# Side-chain swaps in a minibinder against an Acidithiobacillus DUF2147 protein

The site on the target, a DUF2147 domain-containing protein from Acidithiobacillus, posed a mixed chemical problem. Its strands displayed aromatic and very small residues among positively charged ones, beside a largely nonpolar stretch of helix and loop. A binder had to cover the greasy surfaces without cutting charges off from water or a partner.

Target sequence: MLKKTLFAIIALGTSGLAFAATPYAGKWEARFSGGDQGHCAIQIRVSGRLTGICHGRKESNTPFQVAGFVRGSTIHFGIAGTGAKFAGYLKGDHGKGTWRNTGDGGTWSVNKDAY

Starting design, a three-helix minibinder of 92 residues: SELSEEEKAQADANWNVPFFIGLLEADIGDAAEKAAQGSKAGYDNYKKVLVDAYKKLKKEKKKYKGKVSDSVLKDLDNTLKKVKEQYKKVTQ

Modelled complex:
């Protein structure tokens, strides 16, 4: 009874399985290039929630925090408010996409840490 | 010029609203995971998270109606419907 209800609850994300955790949970390393260059250390939770810390070369070496999500195979993250926006997709242990900021942008790739 | 202030605002909204939805679904997912552990407190919190999510989605839709693309508005509507249906099942 409760199992069936909770099973149905977890299916909100339109997945084919009620309790399908994102297969992309874990630690990932991203690299971005274009108008700026840098890297991000990213953690993806079973729920799809994403947090990370990035370093860009043009903005001095001050790290910046990003937040976002994985929803299906799509990945979105950015700085709260008006900062850089990263969007793309994941497949297996890899991913890629584009990023944009005001008057700036580029591409990024991401790889899942072996461990 | 090529992009009016209204067109820039719509481009920003077409990014921000799906981002809001995705984060909200992650919040629901976190709460559902805790509720699956079987405690009454987890189940009660899940119901509260669904009510809060519904209210936030309605507010977001009202704020951005006519200011986002049709596909973004449809995503808002579909998400509202799913949260409402889930809440009904949990409280029946």
């Amino acid at each position: 009874m409760l199992k069936k209800t909770l099973f149905a609850i977890i299916a909100l994300g339109t997945s084919g399985l009620a309790f399908a955790a994102t297969p992309y949970a874990g630690k990932w390393e991203a690299r971005f290039s274009g108008g700026d260059q840098g890297h991000c250390a990213i953690q993806i939770r079973v729920s799809g929630r994403l947090t990370g810390i990035c370093h860009g070369r043009k903005e001095s070496n001050t790290p910046f925090q990003v937040a976002g999500f994985v929803r299906g195979s799509t990945i979105h993250f950015g700085i709260a408010g008006t900062g850089a926006k990263f969007a793309g997709y994941l497949k297996g242990d890899h991913g890629k996409g584009t990023w944009r900021n005001t008057g700036d942008g580029g591409t990024w790739s991401v790889n899942k840490d072996a461990y | 010029s090529e992009l009016s202030e209204e067109e820039k605002a719509q481009a920003d909204a077409n990014w921000n609203v799906p981002f809001f939805i995705g984060l909200l679904e992650a919040d629901i997912g976190d709460a559902a995971e805790k509720a699956a552990q079987g405690s009454k407190a987890g189940y009660d919190n899940y119901k509260k998270v669904l009510v809060d999510a519904y209210k936030k989605l309605k507010k977001e839709k009202k704020k951005y109606k006519g200011k986002v693309s049709d596909s973004v508005l449809k995503d808002l509507d579909n998400t509202l419907k799913k949260v409402k249906e889930q809440y009904k099942k949990v409280t029946q």

All structures and effects on binding were computed, so they are plausible estimates and not measurements.

## Serine in place of Thr79

Serine in place of the binder's Thr79 left predicted affinity about level with the starting design, which remained the running best. The threonine, in helix 3, had only grazed target Arg71, and serine made no lasting contact, so there was probably little to lose.

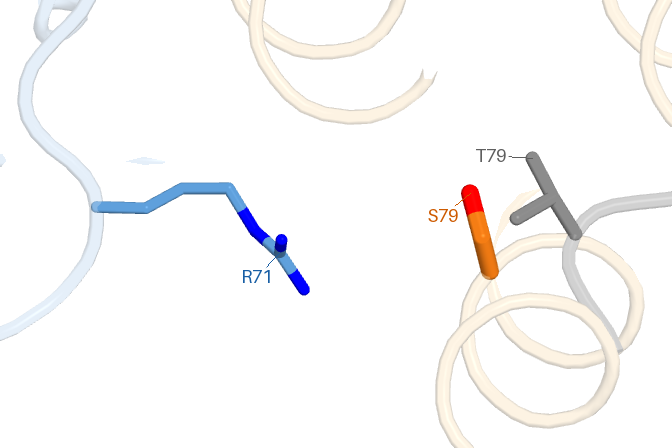
Serine (orange) in place of Thr79 (gray), with target Arg71 (blue). Only one of the repeated predictions is pictured each time, with dashes for its possible hydrogen bonds; the text counts only contacts that most of the models share.

## Valine in place of Gly22, methionine in place of Lys82

Valine in place of Gly22 and methionine in place of Lys82 caused a large predicted loss. Gly22, in helix 1, had lain just within reach of target Phe69, while Lys82 had no regular partner. The variant could not be placed reliably on the target. A branched side chain may not fit at position 22, but neither swap was tested alone.

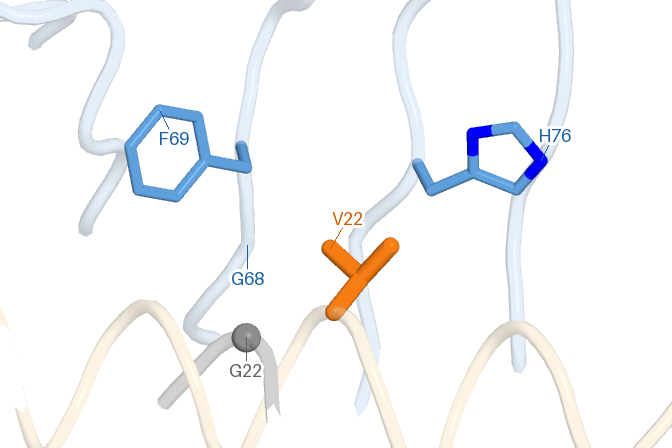
Valine in place of Gly22, with target Gly68, Phe69 and His76.

## Threonine in place of Ser4, methionine in place of Leu23

With threonine in place of Ser4 and methionine in place of Leu23, predicted affinity increased greatly, and this variant became the running best. Loop position 4 had no persistent target contact before or after. Met23, in helix 1, rested on target Gly68 and Phe69, as leucine had. Flexible methionine might fit better over the glycine, but the contacts neither explained the gain nor assigned it to one swap.

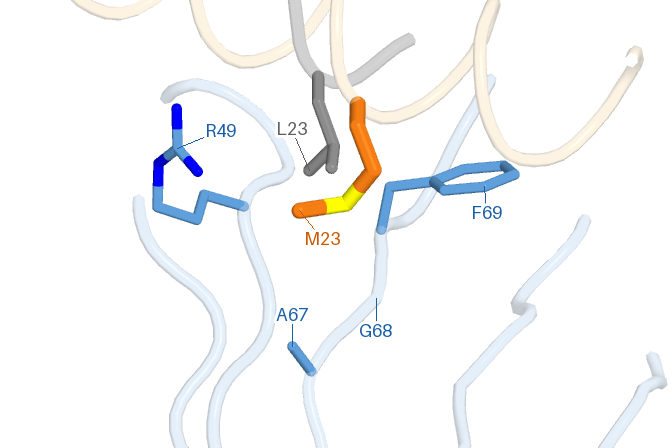
Methionine in place of Leu23, with target Arg49, Ala67, Gly68 and Phe69.

## Tyrosine in place of Phe19, glutamate in place of Gln86

Tyrosine in place of the binder's Phe19, with glutamate in place of Gln86, decreased predicted affinity. The phenylalanine, in helix 1, had nestled against target Gly68, Phe69, His76 and Phe77. Tyrosine left His76 and Phe77 and hydrogen-bonded to the backbone of target Ala67, and the binder shifted. Position 86, in helix 3, stayed against the target's own Phe19, making tyrosine the likelier cause.

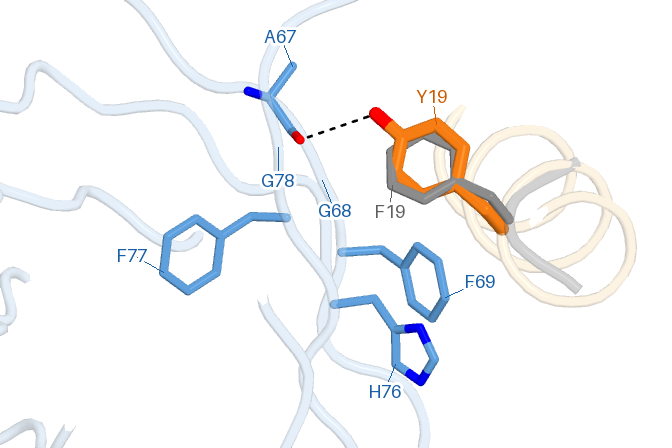
Tyrosine in place of binder Phe19, with target Ala67, Gly68, Phe69, His76 and Phe77.

## Leucine in place of Trp15, asparagine in place of Gln86

Leucine in place of Trp15 and asparagine in place of Gln86 brought a steep predicted loss. The broad indole in helix 1 had covered target His76, Lys85 and Ala87, whereas leucine held no steady contact. Asn86 only skimmed the target loop where glutamine had leaned on Phe19. Both replacements may have been too short to reach their partners.

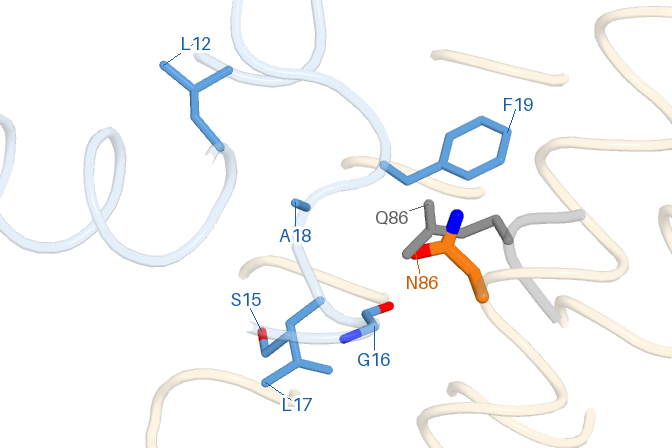
Asparagine in place of Gln86, with target Leu12 and Ser15 through Phe19.

## Methionine in place of Trp15, leucine in place of Gly22

For methionine in place of Trp15 with leucine in place of Gly22, predicted affinity decreased sharply. No dependable bound arrangement emerged. Removing the indole from target His76 and Lys85, adding bulk near target Phe69, or both could have been responsible.

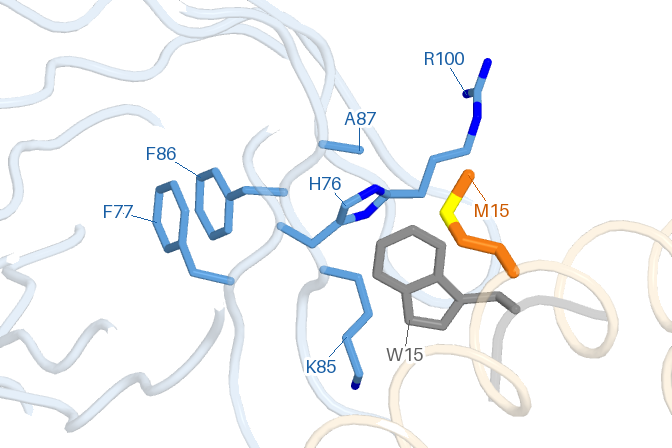
Methionine in place of Trp15, with target His76, Lys85 and Ala87.

## Alanine in place of Glu25

Alanine in place of Glu25 gave a predicted loss. The glutamate, in helix 1, had lain against target Phe19 and formed a salt bridge with target Arg71. Alanine, short and uncharged, scarcely reached the target, and other helix 1 contacts rearranged. The missing charge pair and packing were a plausible cause.

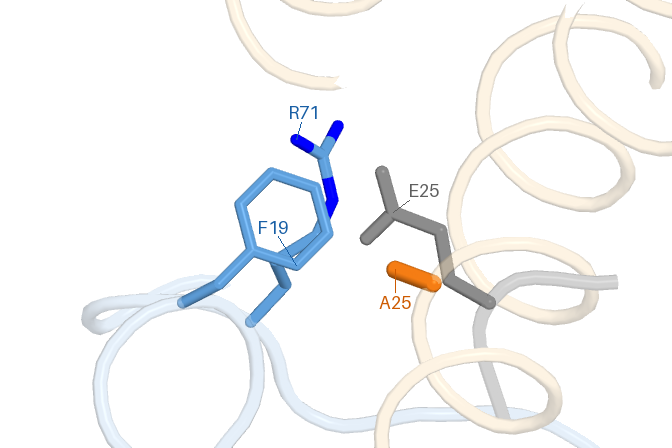
Alanine in place of Glu25, with target Phe19 and Arg71.

## Tyrosine in place of Phe19

On its own, tyrosine in place of the binder's Phe19 decreased predicted affinity. The ring again gave up target His76 and Phe77 and hydrogen-bonded to the backbone of target Ala67. Accommodating the hydroxyl apparently drew it from its aromatic neighbours, at a cost the new bond did not repay.

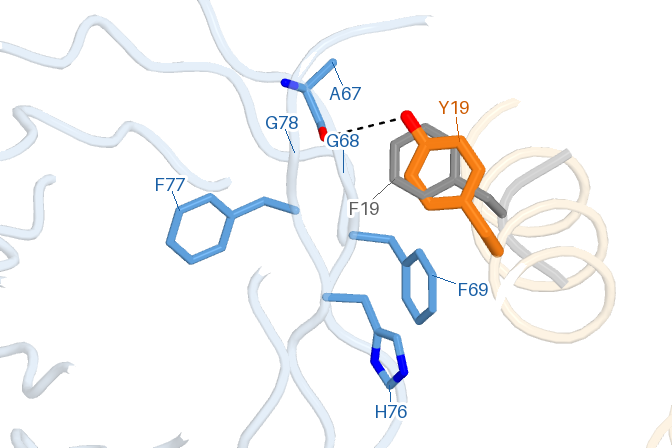
Tyrosine in place of binder Phe19, with target Ala67, His76 and Phe77.

## Leucine in place of Gly22, lysine in place of Asp27

Combining leucine in place of Gly22 with lysine in place of Asp27 produced a large predicted loss. Asp27, in helix 1, had paired with target Arg49, which lysine would be expected to repel, and leucine again added bulk near target Phe69. Without a trustworthy model of the complex, both explanations remained conjecture.

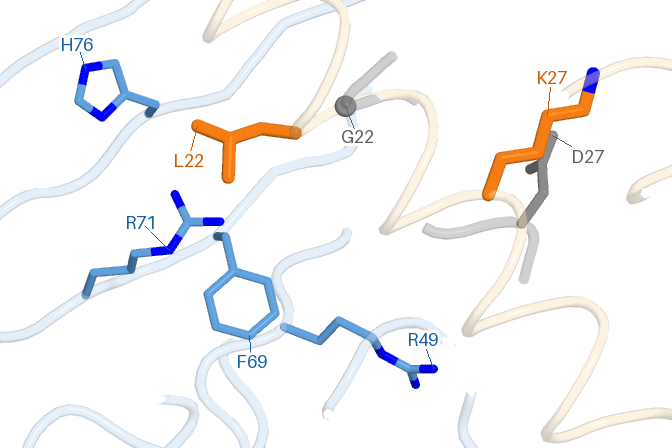
Leucine in place of Gly22 and lysine in place of Asp27, with target Arg49, Phe69, Arg71 and His76.

## Glutamate in place of Asp30, serine in place of Ala32

Glutamate in place of Asp30 and serine in place of Ala32, both in helix 1, made little difference to predicted affinity and were not kept. Glu30 preserved the salt bridges to target Arg45 and Arg49 and the hydrogen bond to target Ser47, suggesting that charge mattered more than length. Ser32 only brushed target Leu17, where alanine had packed.

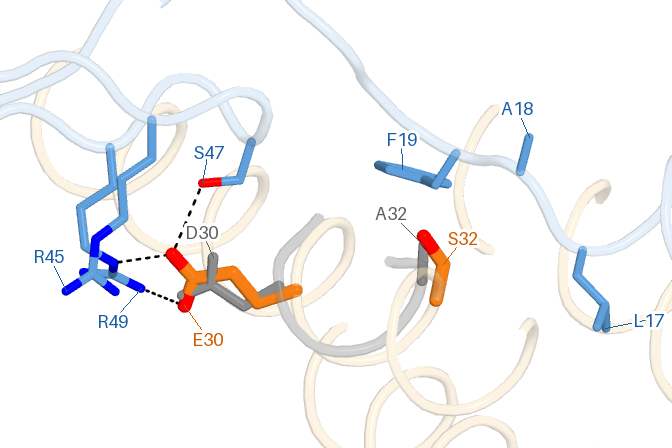
Glutamate in place of Asp30 and serine in place of Ala32, with target Leu17, Arg45, Ser47 and Arg49.

## Glutamate in place of Gln86

With only glutamate in place of Gln86, predicted affinity was essentially unchanged, and the running best stood. Packing against target Phe19 gave way to a glancing contact with target Gly16, while binder Asp12 gained a salt bridge to target Lys85. This tolerance further implicated tyrosine in the earlier paired loss.

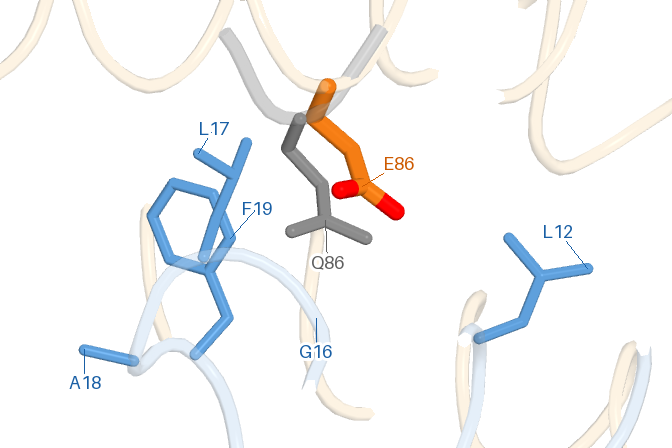
Glutamate in place of Gln86, with target Leu12 and Gly16 through Phe19.

## Tyrosine in place of Ala26, valine in place of Lys82

Tyrosine in place of Ala26 and valine in place of Lys82 greatly decreased predicted affinity. In the running best, Ala26 sat against target Arg49 and Lys82 against target Phe19. The variant found no convincing position, perhaps because tyrosine overfilled the alanine's space, although valine may have contributed.

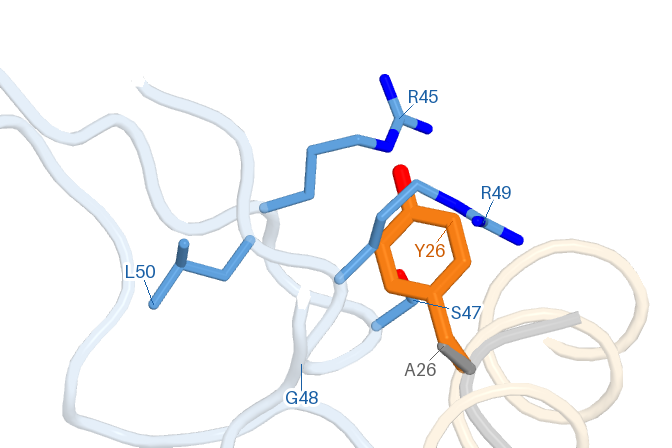
Tyrosine in place of Ala26, overlaid on the earlier design's pose, with target Arg45, Ser47 and Arg49.

## Methionine in place of Trp15, lysine in place of Asp30

Methionine in place of Trp15 and lysine in place of Asp30 led to a heavy predicted loss. The complex was too uncertain for new contacts to be read. The swaps removed the indole and reversed a charge that had paired with target Arg45 and Arg49, and either might have sufficed.

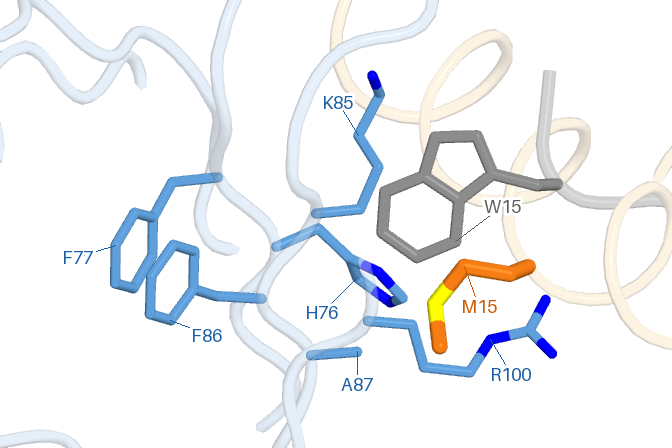
Methionine in place of Trp15, with target His76, Lys85 and Ala87.

## Asparagine in place of Gly29, methionine in place of Val83

With asparagine in place of Gly29 and methionine in place of Val83, predicted affinity decreased steeply. Gly29, in helix 1, had hardly met target Phe19 and Ser47, whereas asparagine pressed against both and hydrogen-bonded to their backbones and that of target Ala18. Met83, in helix 3, largely lost valine's contact with target Phe19, and the binder moved. The new bonds may have come at the expense of overall fit.

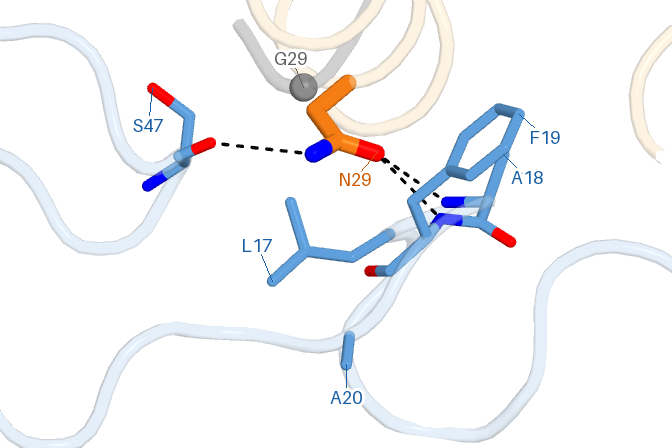
Asparagine in place of Gly29, with target Leu17, Ala18, Phe19 and Ser47.

## Threonine in place of Pro18

Threonine in place of Pro18 yielded a large predicted gain and was carried into the running best. Proline had only grazed target Phe69, whereas threonine settled against target His76. Binder Tyr43 also gained contact with target Leu12, while binder Trp15 left target Ala87. Besides adding packing, the swap may have steadied helix 1 by supplying the backbone hydrogen-bond donor that proline lacks.

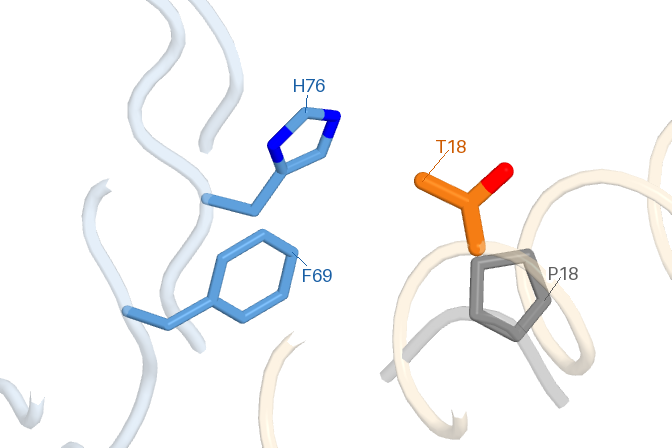
Threonine in place of Pro18, with target Phe69 and His76.

## Tyrosine in place of Phe19, alanine in place of Glu25

Together, tyrosine in place of the binder's Phe19 and alanine in place of Glu25 caused a large predicted loss. Tyr19 lay on target Ala67 and Gly68, away from Phe69, His76 and Phe77. Target Arg71 lost its salt bridge to binder position 25 and its hydrogen bond to binder Thr79. Each swap had been unfavorable alone, so both probably contributed.

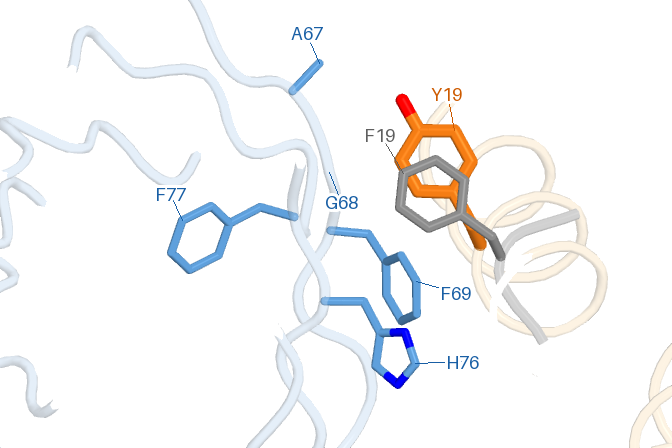
Tyrosine in place of binder Phe19, with target Ala67, Gly68, Phe69, His76 and Phe77.

## The final design and what the target wants

The best design overall carried threonine in place of Ser4, threonine in place of Pro18 and methionine in place of Leu23. It showed a large predicted gain over the start and a confidently modelled interface.

Final sequence: SELTEEEKAQADANWNVTFFIGMLEADIGDAAEKAAQGSKAGYDNYKKVLVDAYKKLKKEKKKYKGKVSDSVLKDLDNTLKKVKEQYKKVTQ

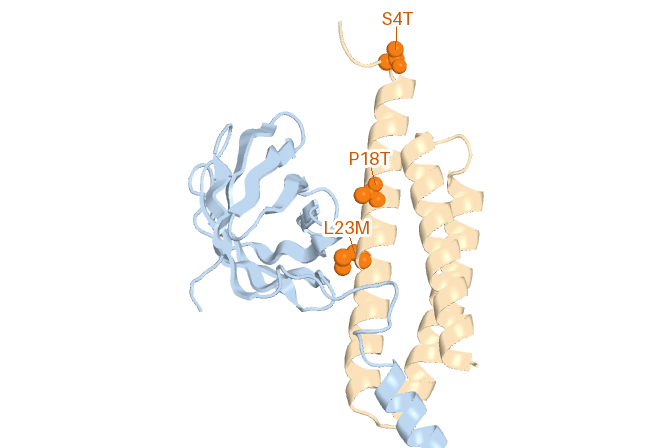
The final complex, with the target pale blue, the binder pale orange and the swapped side chains as orange spheres.

The predictions favored an interface carried mainly by binder helix 1, with Trp15, Thr18, Phe19 and Met23 covering target Gly68, Phe69, His76, Phe77 and Lys85. Single swaps supported threonine over proline at position 18 and phenylalanine over tyrosine at 19. Support for a large aromatic at 15 and methionine at 23 came only from paired swaps.

Farther along that helix, the predictions favored acids facing the target's arginines: Glu25 for Arg71, Asp27 for Arg49, and aspartate or glutamate at 30 for Arg45 and Arg49. Helices 2 and 3 added contacts with the target's nonpolar stretch, and conservative swaps at binder positions 79 and 86 were tolerated.

The predictions disfavored a ring hydroxyl at binder position 19 and trimming Glu25 to alanine. With the uncertainty of paired swaps, they also argued against shrinking Trp15, placing lysine at 27 or 30, and enlarging Gly22, Ala26 or Gly29, whose small size probably let the helix lie close to the target.